# Notebook: redesigning a minibinder against histidinol-phosphate aminotransferase-1

The target is histidinol-phosphate aminotransferase-1 from Pasteurellaceae, possibly a single domain of it.

Target sequence: MSNPEIADLLNRVRQPFNCNSLALASAIAVMNDDAFIEKVAENNRSEIARYEQFCKKYGLNYIPSKGNFITVDFKQTAGSIYEALLKEGVIVRPLSGYGMPNHLRISIGLPHENDKFFAALIKVLNLTQAN

Starting binder, 85 residues: GPTIIGLYAASKDEENAVEYEELFDKAKKQMKLVEDDDDGFEIYLRKVGKYALLVVFKDDRYYFFLVEDKDDVDEAIEEIKEELQ

Every structure and every binding outcome below is computed; nothing here has been tested in the laboratory.

## Mutant 1: I5H, N16F, V48Y, L84Y

After I5H, N16F, V48Y and L84Y, the binder is predicted to bind more loosely than the baseline, which is the starting design. In that baseline, Ile5 on strand 1 sits against target Asn44, and Val48 on strand 3 rests on target Asp34 and Ile37. Asn16, in a loop, and Leu84, on helix 2, have no lasting contact. The mutant's modelled placement is too uncertain to read new contacts from, so the contacts don't explain the result, and no single mutation can be blamed. The baseline stays.

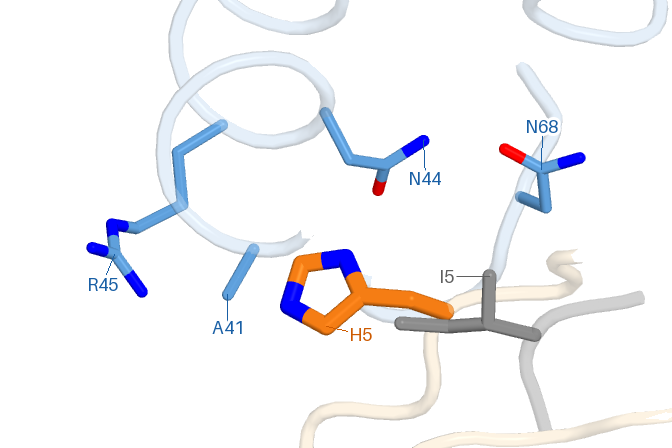
I5H, with the old side chain in gray, the new one in orange and target residues Ala41, Asn44, Arg45 and Asn68 in blue. Here and below, any dashes link polar atoms that lie close in one sampled model; the text goes by what most predictions agree on, which may be fewer bonds.

## Mutant 2: Y8I, K26R

The Y8I, K26R variant is scored against the baseline, and its predicted binding is judged about equivalent. On strand 1, Tyr8 lies against target Ala23, Leu24 and Ala27; the smaller Ile8 keeps only Ala27. On helix 1, Lys26 grazes target Met31 and Asn32, while Arg26 settles firmly on Met31. Elsewhere, the binder's own Met31 meets target Met31, and binder Glu83 reaches target Ala7. These gains may offset what the smaller side chain gives up. Neither mutation is carried forward.

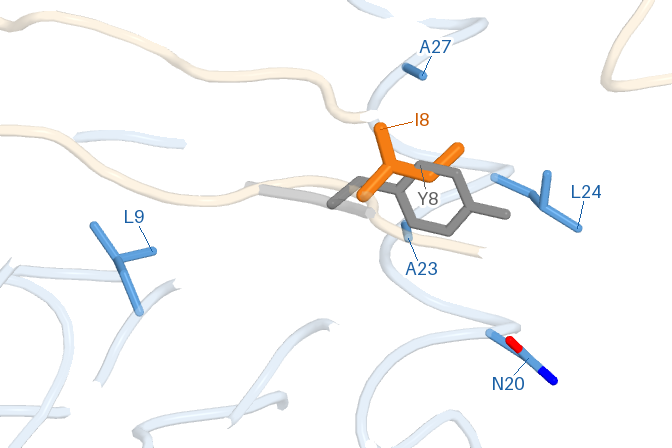
Y8I beside target residues Leu9, Asn20, Ala23, Leu24 and Ala27.

## Mutant 3: F64Q

It seems that F64Q, when placed in the baseline, is favorable to predicted binding. Phe64 on strand 5 rests on target Ala27 and Met31. Gln64 gives up Met31 but stays against Ala27, and its side chain hydrogen-bonds to that residue's backbone. Around it, binder Tyr8 moves from Leu24 to Ser26, and Tyr62 picks up Ala27. A polar side chain that can hydrogen-bond to the backbone probably suits this spot better than a purely greasy ring. This is a lone mutation, so the gain belongs to it. F64Q joins the baseline.

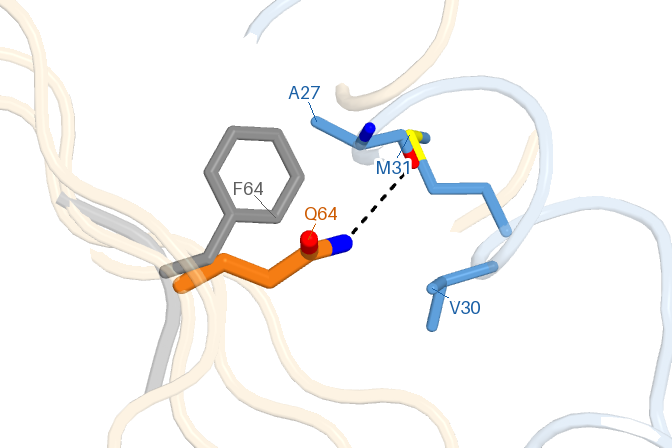
F64Q with target residues Ala27, Val30 and Met31.

## Mutant 4: S11Q, L66I

Applied to the baseline, S11Q and L66I together favor binding, by prediction. Ser11, on strand 1, only brushes target Asn20, and Gln11 has no lasting contact at all. On strand 5, Leu66 sits on target Ile37 and Ala41; Ile66 keeps Ile37 and trades Ala41 for Val40, remaining a greasy residue on a greasy patch. The whole binder also shifts. Ile4 gains a backbone-to-backbone hydrogen bond with target Lys66, while Gln64 loses its bond to the backbone of Ala27. With the pose moving, the gain can't be pinned on either mutation. Both are carried forward.

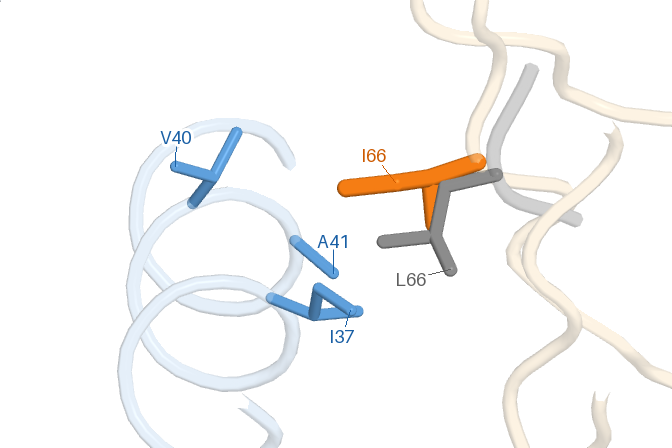
L66I with target residues Ile37, Val40 and Ala41.

## Mutant 5: Y8E, A10S

With Y8E and A10S, the predicted hold of the binder on the target loosens. Both positions are on strand 1. Tyr8 now covers target Ser26, Ala27 and Val30, whereas Glu8 merely grazes Ala23 and Ala27. Ala10 rests on target Leu24, and Ser10 has only light contact with Val13 and Leu24. The likeliest reason is that a charged side chain is a poor partner for this mostly nonpolar surface, though A10S may contribute. The baseline keeps Tyr8 and Ala10.

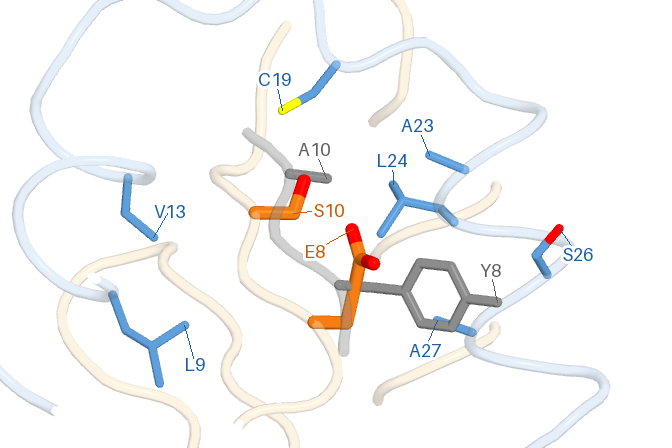
Y8E and A10S near target residues Leu9, Val13, Cys19, Ala23, Leu24, Ser26 and Ala27.

## Mutant 6: T3I, G6P, G49K, E68D

After T3I, G6P, G49K and E68D, the binder is predicted to bind more tightly. In the loop before strand 1, Thr3 touches target Lys66; Ile3 covers Lys66 and Gly67. On strand 1, Gly6 has only faint contact with Leu9 and Asn68, and Pro6 rests on Val13. In the loop after strand 3, Gly49 barely reaches target Glu38, while Lys49 forms a salt bridge with it. Asp68, in the loop after strand 5, keeps Glu68's salt bridge with target Arg45 and adds a hydrogen bond from its own backbone. Opposite charges meeting at Glu38 plausibly help, but the four mutations share the credit. All four enter the baseline.

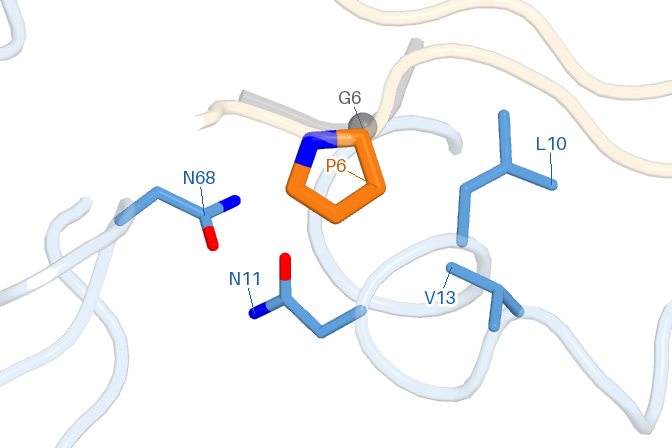
G6P with target residues Leu10, Asn11, Val13 and Asn68.

## Mutant 7: Y63M

The Y63M variant is scored against the baseline, and its predicted binding is judged far worse. Tyr63, on strand 5, lies against target Val13. Met63 is also largely nonpolar, but it lacks the aromatic ring, and the model no longer places it with any certainty. The contacts therefore can't say how the loss arises. Because nothing else changes, the loss does belong to this position. Tyr63 stays in the baseline.

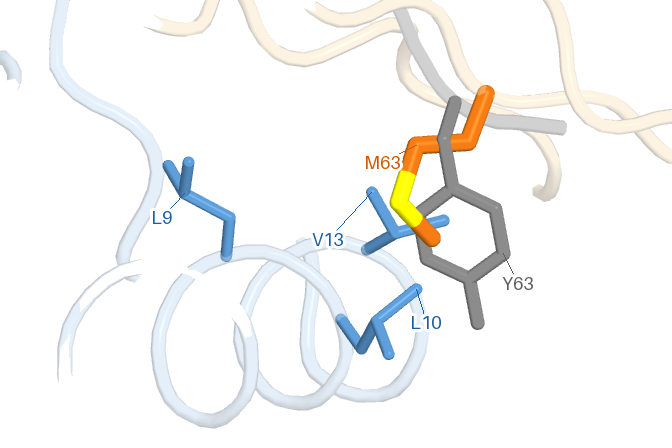
Y63M with target residues Leu9, Leu10 and Val13.

## Mutant 8: L7F, V48A

It seems that L7F and V48A, when placed together in the baseline, are strongly unfavorable to predicted binding. On strand 1, Leu7 only skims target Val30 and Val40, and the larger Phe7 presses on both and on Phe36. On strand 3, Val48 rests on target Asp34, Ile37 and Glu38; Ala48 keeps none of them. Nearby, binder Lys49 no longer lies against Glu38, Lys50 leaves Arg45, and Tyr51 loses its hydrogen bond to Glu42. Ala48 is probably too small to cover its patch, yet Phe7 could also be disruptive. Both mutations are dropped.

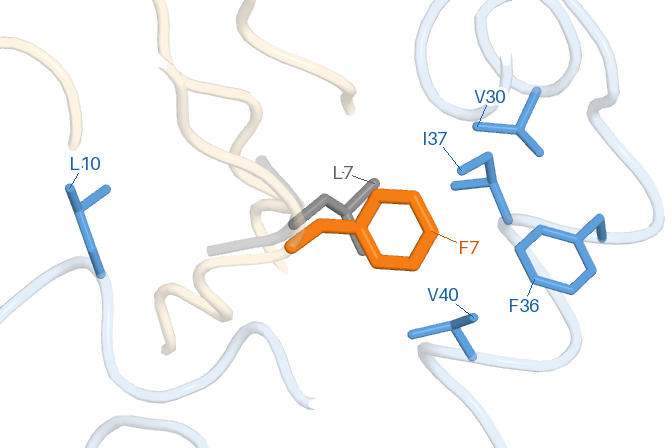
L7F with target residues Leu10, Val30, Phe36, Ile37 and Val40.

## Mutant 9: I3T, A17G, K49G, V55S

Applied to the baseline, I3T, A17G, K49G and V55S together disfavor binding, by prediction. Thr3 keeps target Lys66 but loses Gly67. Gly49 gives up the salt bridge with target Glu38. On strand 4, Val55 sits on target Met31, which Ser55 hardly reaches. Position 17, on helix 1, has no lasting contact before or after. Binder Leu7 gains Val40, but Glu19, Glu22 and Leu23 on helix 1 each lose a contact. Less greasy surface and a missing charge pair fit the outcome, without separating the mutations. The baseline stays.

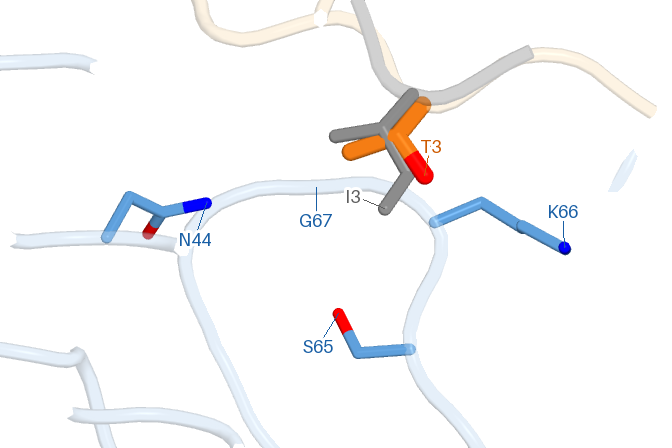
I3T with target residues Asn44, Ser65, Lys66 and Gly67.

## Mutant 10: I3L, Y51F

With I3L and Y51F, the predicted hold of the binder on the target loosens. Leu3 keeps Ile3's contacts with target Lys66 and Gly67 and adds Ile48. On strand 4, Tyr51 lies against target Glu38, Ala41 and Glu42 and hydrogen-bonds to Glu42. Phe51 keeps Glu38 and Ala41 but loses Glu42 altogether. Phenylalanine has no hydroxyl, so the missing hydrogen bond is the likelier cost, though I3L isn't cleared. Ile3 and Tyr51 remain.

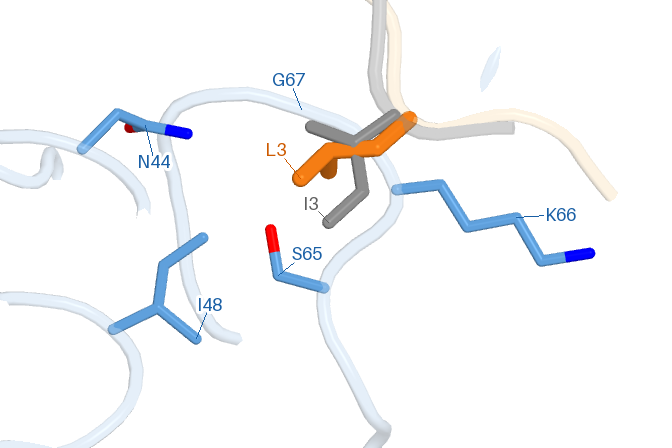
I3L with target residues Asn44, Ile48, Ser65, Lys66 and Gly67.

## Mutant 11: P6L, R46I

After P6L and R46I, the binder is predicted to bind far more loosely. Leu6 keeps Pro6's contact with target Val13 and adds Leu10. On strand 3, Arg46 forms a salt bridge with target Asp34, hydrogen-bonds to the backbone of Met31 and lies against Asn32. Ile46 manages only a light touch on Met31. The pose shifts as well, reshuffling contacts along helix 1. Losing a positive charge opposite Asp34 probably matters, but P6L may share the blame. Neither is kept.

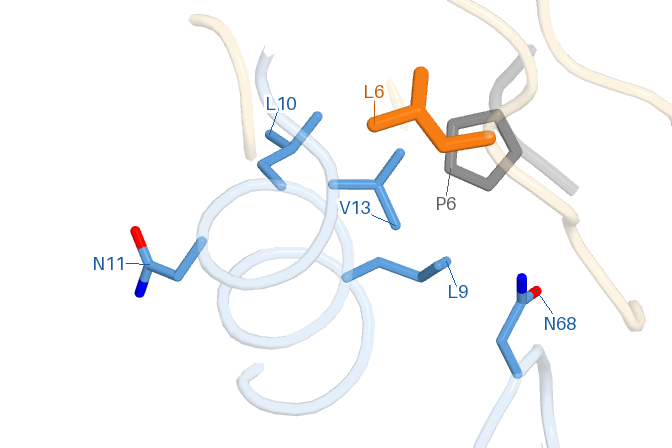
P6L with target residues Leu9, Leu10, Asn11, Val13 and Asn68.

## Mutant 12: A10Y, Y62F

The A10Y, Y62F variant is scored against the baseline, and its predicted binding is judged about equivalent. On strand 1, Ala10 only grazes target Leu24, while Tyr10 covers Cys19 and Leu24. On strand 5, Tyr62 sits on target Met31, and Phe62 adds Leu24. Binder Tyr20 also gains contacts, including a hydrogen bond to the backbone of Ser21, but Asn16, Glu19 and Glu22 each lose one. Gains and losses seem to balance. Neither mutation is carried forward.

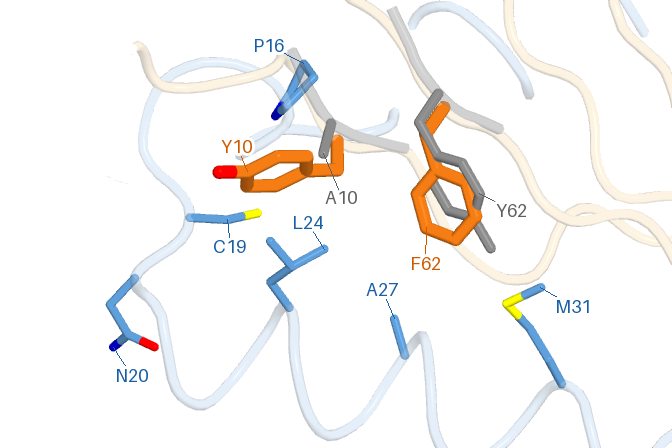
A10Y and Y62F near target residues Pro16, Cys19, Asn20, Leu24, Ala27 and Met31.

## Mutant 13: L53F, Y62F

It seems that L53F and Y62F, when placed together in the baseline, are favorable to predicted binding. On strand 4, Phe53 keeps Leu53's contacts with target Met31 and Ile37. Phe62 swaps Tyr62's contact with Met31 for Leu24 and Ala27, and binder Glu19 gains Ile28. Broad aromatic surface probably suits these nonpolar neighbors, but how the gain divides between the two remains open. Both mutations enter the baseline.

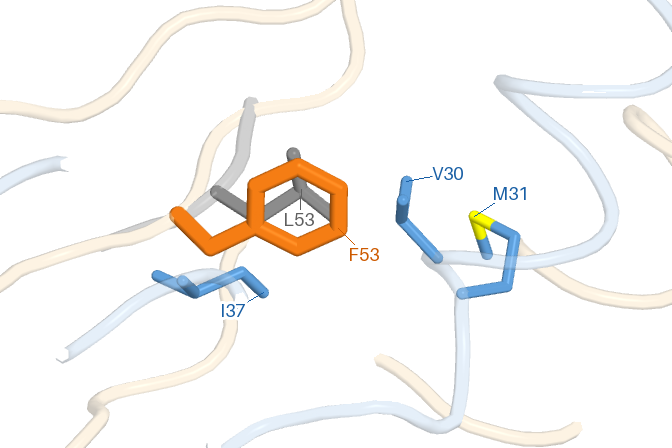
L53F with target residues Val30, Met31 and Ile37.

## Mutant 14: I5Y, E19D

Applied to the baseline, I5Y and E19D together strongly disfavor binding, by prediction. Tyr5 touches far more than Ile5 did, keeping target Asn44 and adding Ala41, Ile48, Gly67 and Asn68. On helix 1, Glu19 rests on target Leu24 and Ile28, and the shorter Asp19 reaches nothing steadily. Ile3 loses Gly67, and Tyr8 trades Ser26 and Val30 for Leu24. Extra contact at position 5 doesn't rescue the mutant; the bulk of Tyr5 may disturb its neighbors. Ile5 and Glu19 stay.

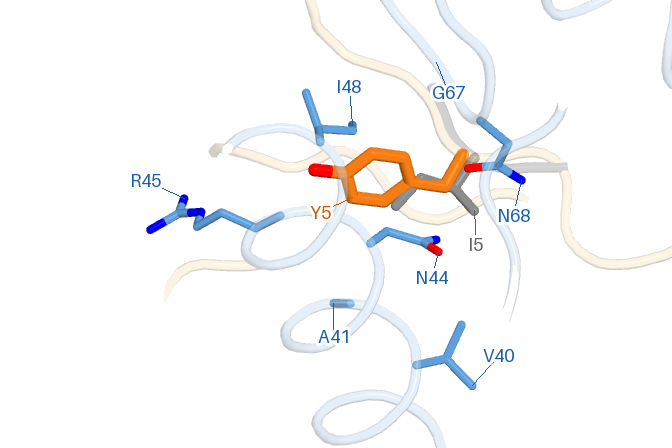
I5Y with target residues Val40, Ala41, Asn44, Arg45, Ile48, Gly67 and Asn68.

## Mutant 15: P2Q, E19D, R46S, L84V

With P2Q, E19D, R46S and L84V, the predicted hold of the binder on the target loosens greatly. Gln2, in the first loop, gains hydrogen bonds to target Asn44 and Ser65, where Pro2 barely met Lys66. Asp19 exchanges Leu24 and Ile28 for a hydrogen bond to Ser21. Ser46 loses Arg46's salt bridge with Asp34, although binder Lys47 takes up that pairing. On helix 2, Val84 loses Leu84's contact with target Leu10. The pose shifts, and the new polar contacts apparently don't repay the losses. All four are dropped.

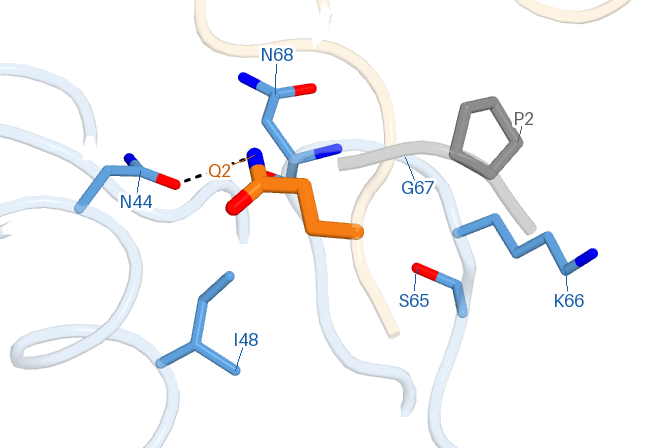
P2Q, with the old binder laid onto the new pose, near target residues Asn44, Ile48, Ser65, Lys66, Gly67 and Asn68.

## Mutant 16: P6E, A10T, E22W, D68L

After P6E, A10T, E22W and D68L, the binder is predicted to bind much more loosely. Pro6 now rests on target Glu5, Leu9 and Asn68, whereas Glu6 only grazes Asn68. Thr10 gains a hydrogen bond to the backbone of Asn18. On helix 1, Trp22 stays on Ile28, as Glu22 did. Leu68 keeps the backbone hydrogen bond to target Arg45 and gains Ala41, but loses the salt bridge. A negative charge placed near Glu5 and a lost charge pair at Arg45 are both plausible causes. None of the four is kept.

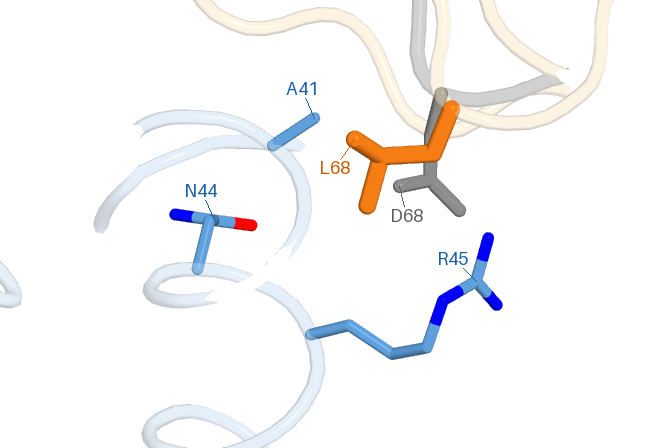
D68L with target residues Ala41, Asn44 and Arg45.

## The best design

The best design overall is mutant 13, predicted to bind far better than the start. It carries T3I, G6P, S11Q, G49K, L53F, Y62F, F64Q, L66I and E68D.

Final binder sequence: GPIIIPLYAAQKDEENAVEYEELFDKAKKQMKLVEDDDDGFEIYLRKVKKYAFLVVFKDDRFYQFIVDDKDDVDEAIEEIKEELQ

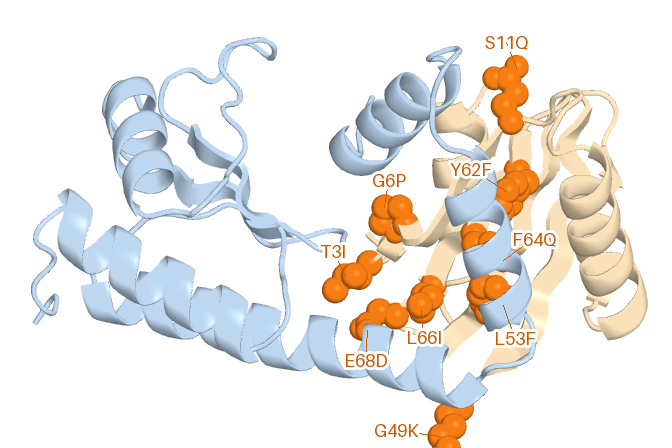
The whole final complex, with the target in pale blue, the binder in pale orange and the side chains that differ from the start as orange spheres.

## What this target wants from a binder

The predictions favor a greasy center with charges at its edge. Against the target's Leu24, Ala27, Met31, Ile37 and Val40, they favor Phe53, Phe62 and Ile66, though each arrived with another mutation. Val48 belongs alongside; both replacements there, Tyr and Ala, come in losing combinations. Tyr8 suits its patch, although Ile8 is tolerated alongside K26R, and Glu8 appears in a weaker mutant. Gln64 is the useful polar exception, and Tyr63 is worth protecting: these two lessons rest on single mutations.

At the edge, the favored pairings are Arg46 with Asp34, Lys49 with Glu38 and Asp68 with Arg45. Every mutant that removes one is predicted to be weaker, always with other changes present. Tyr51, which can hydrogen-bond to Glu42, also looks worth keeping.

On strand 1 and the loop before it, Ile3, Ile5 and Pro6 are the safer choices, since the replacements tried in their place all sit in losing combinations. Avoid trimming Glu19 to Asp, and don't count new contacts as progress by themselves: Tyr5 and Gln2 both add them in mutants predicted to bind far worse.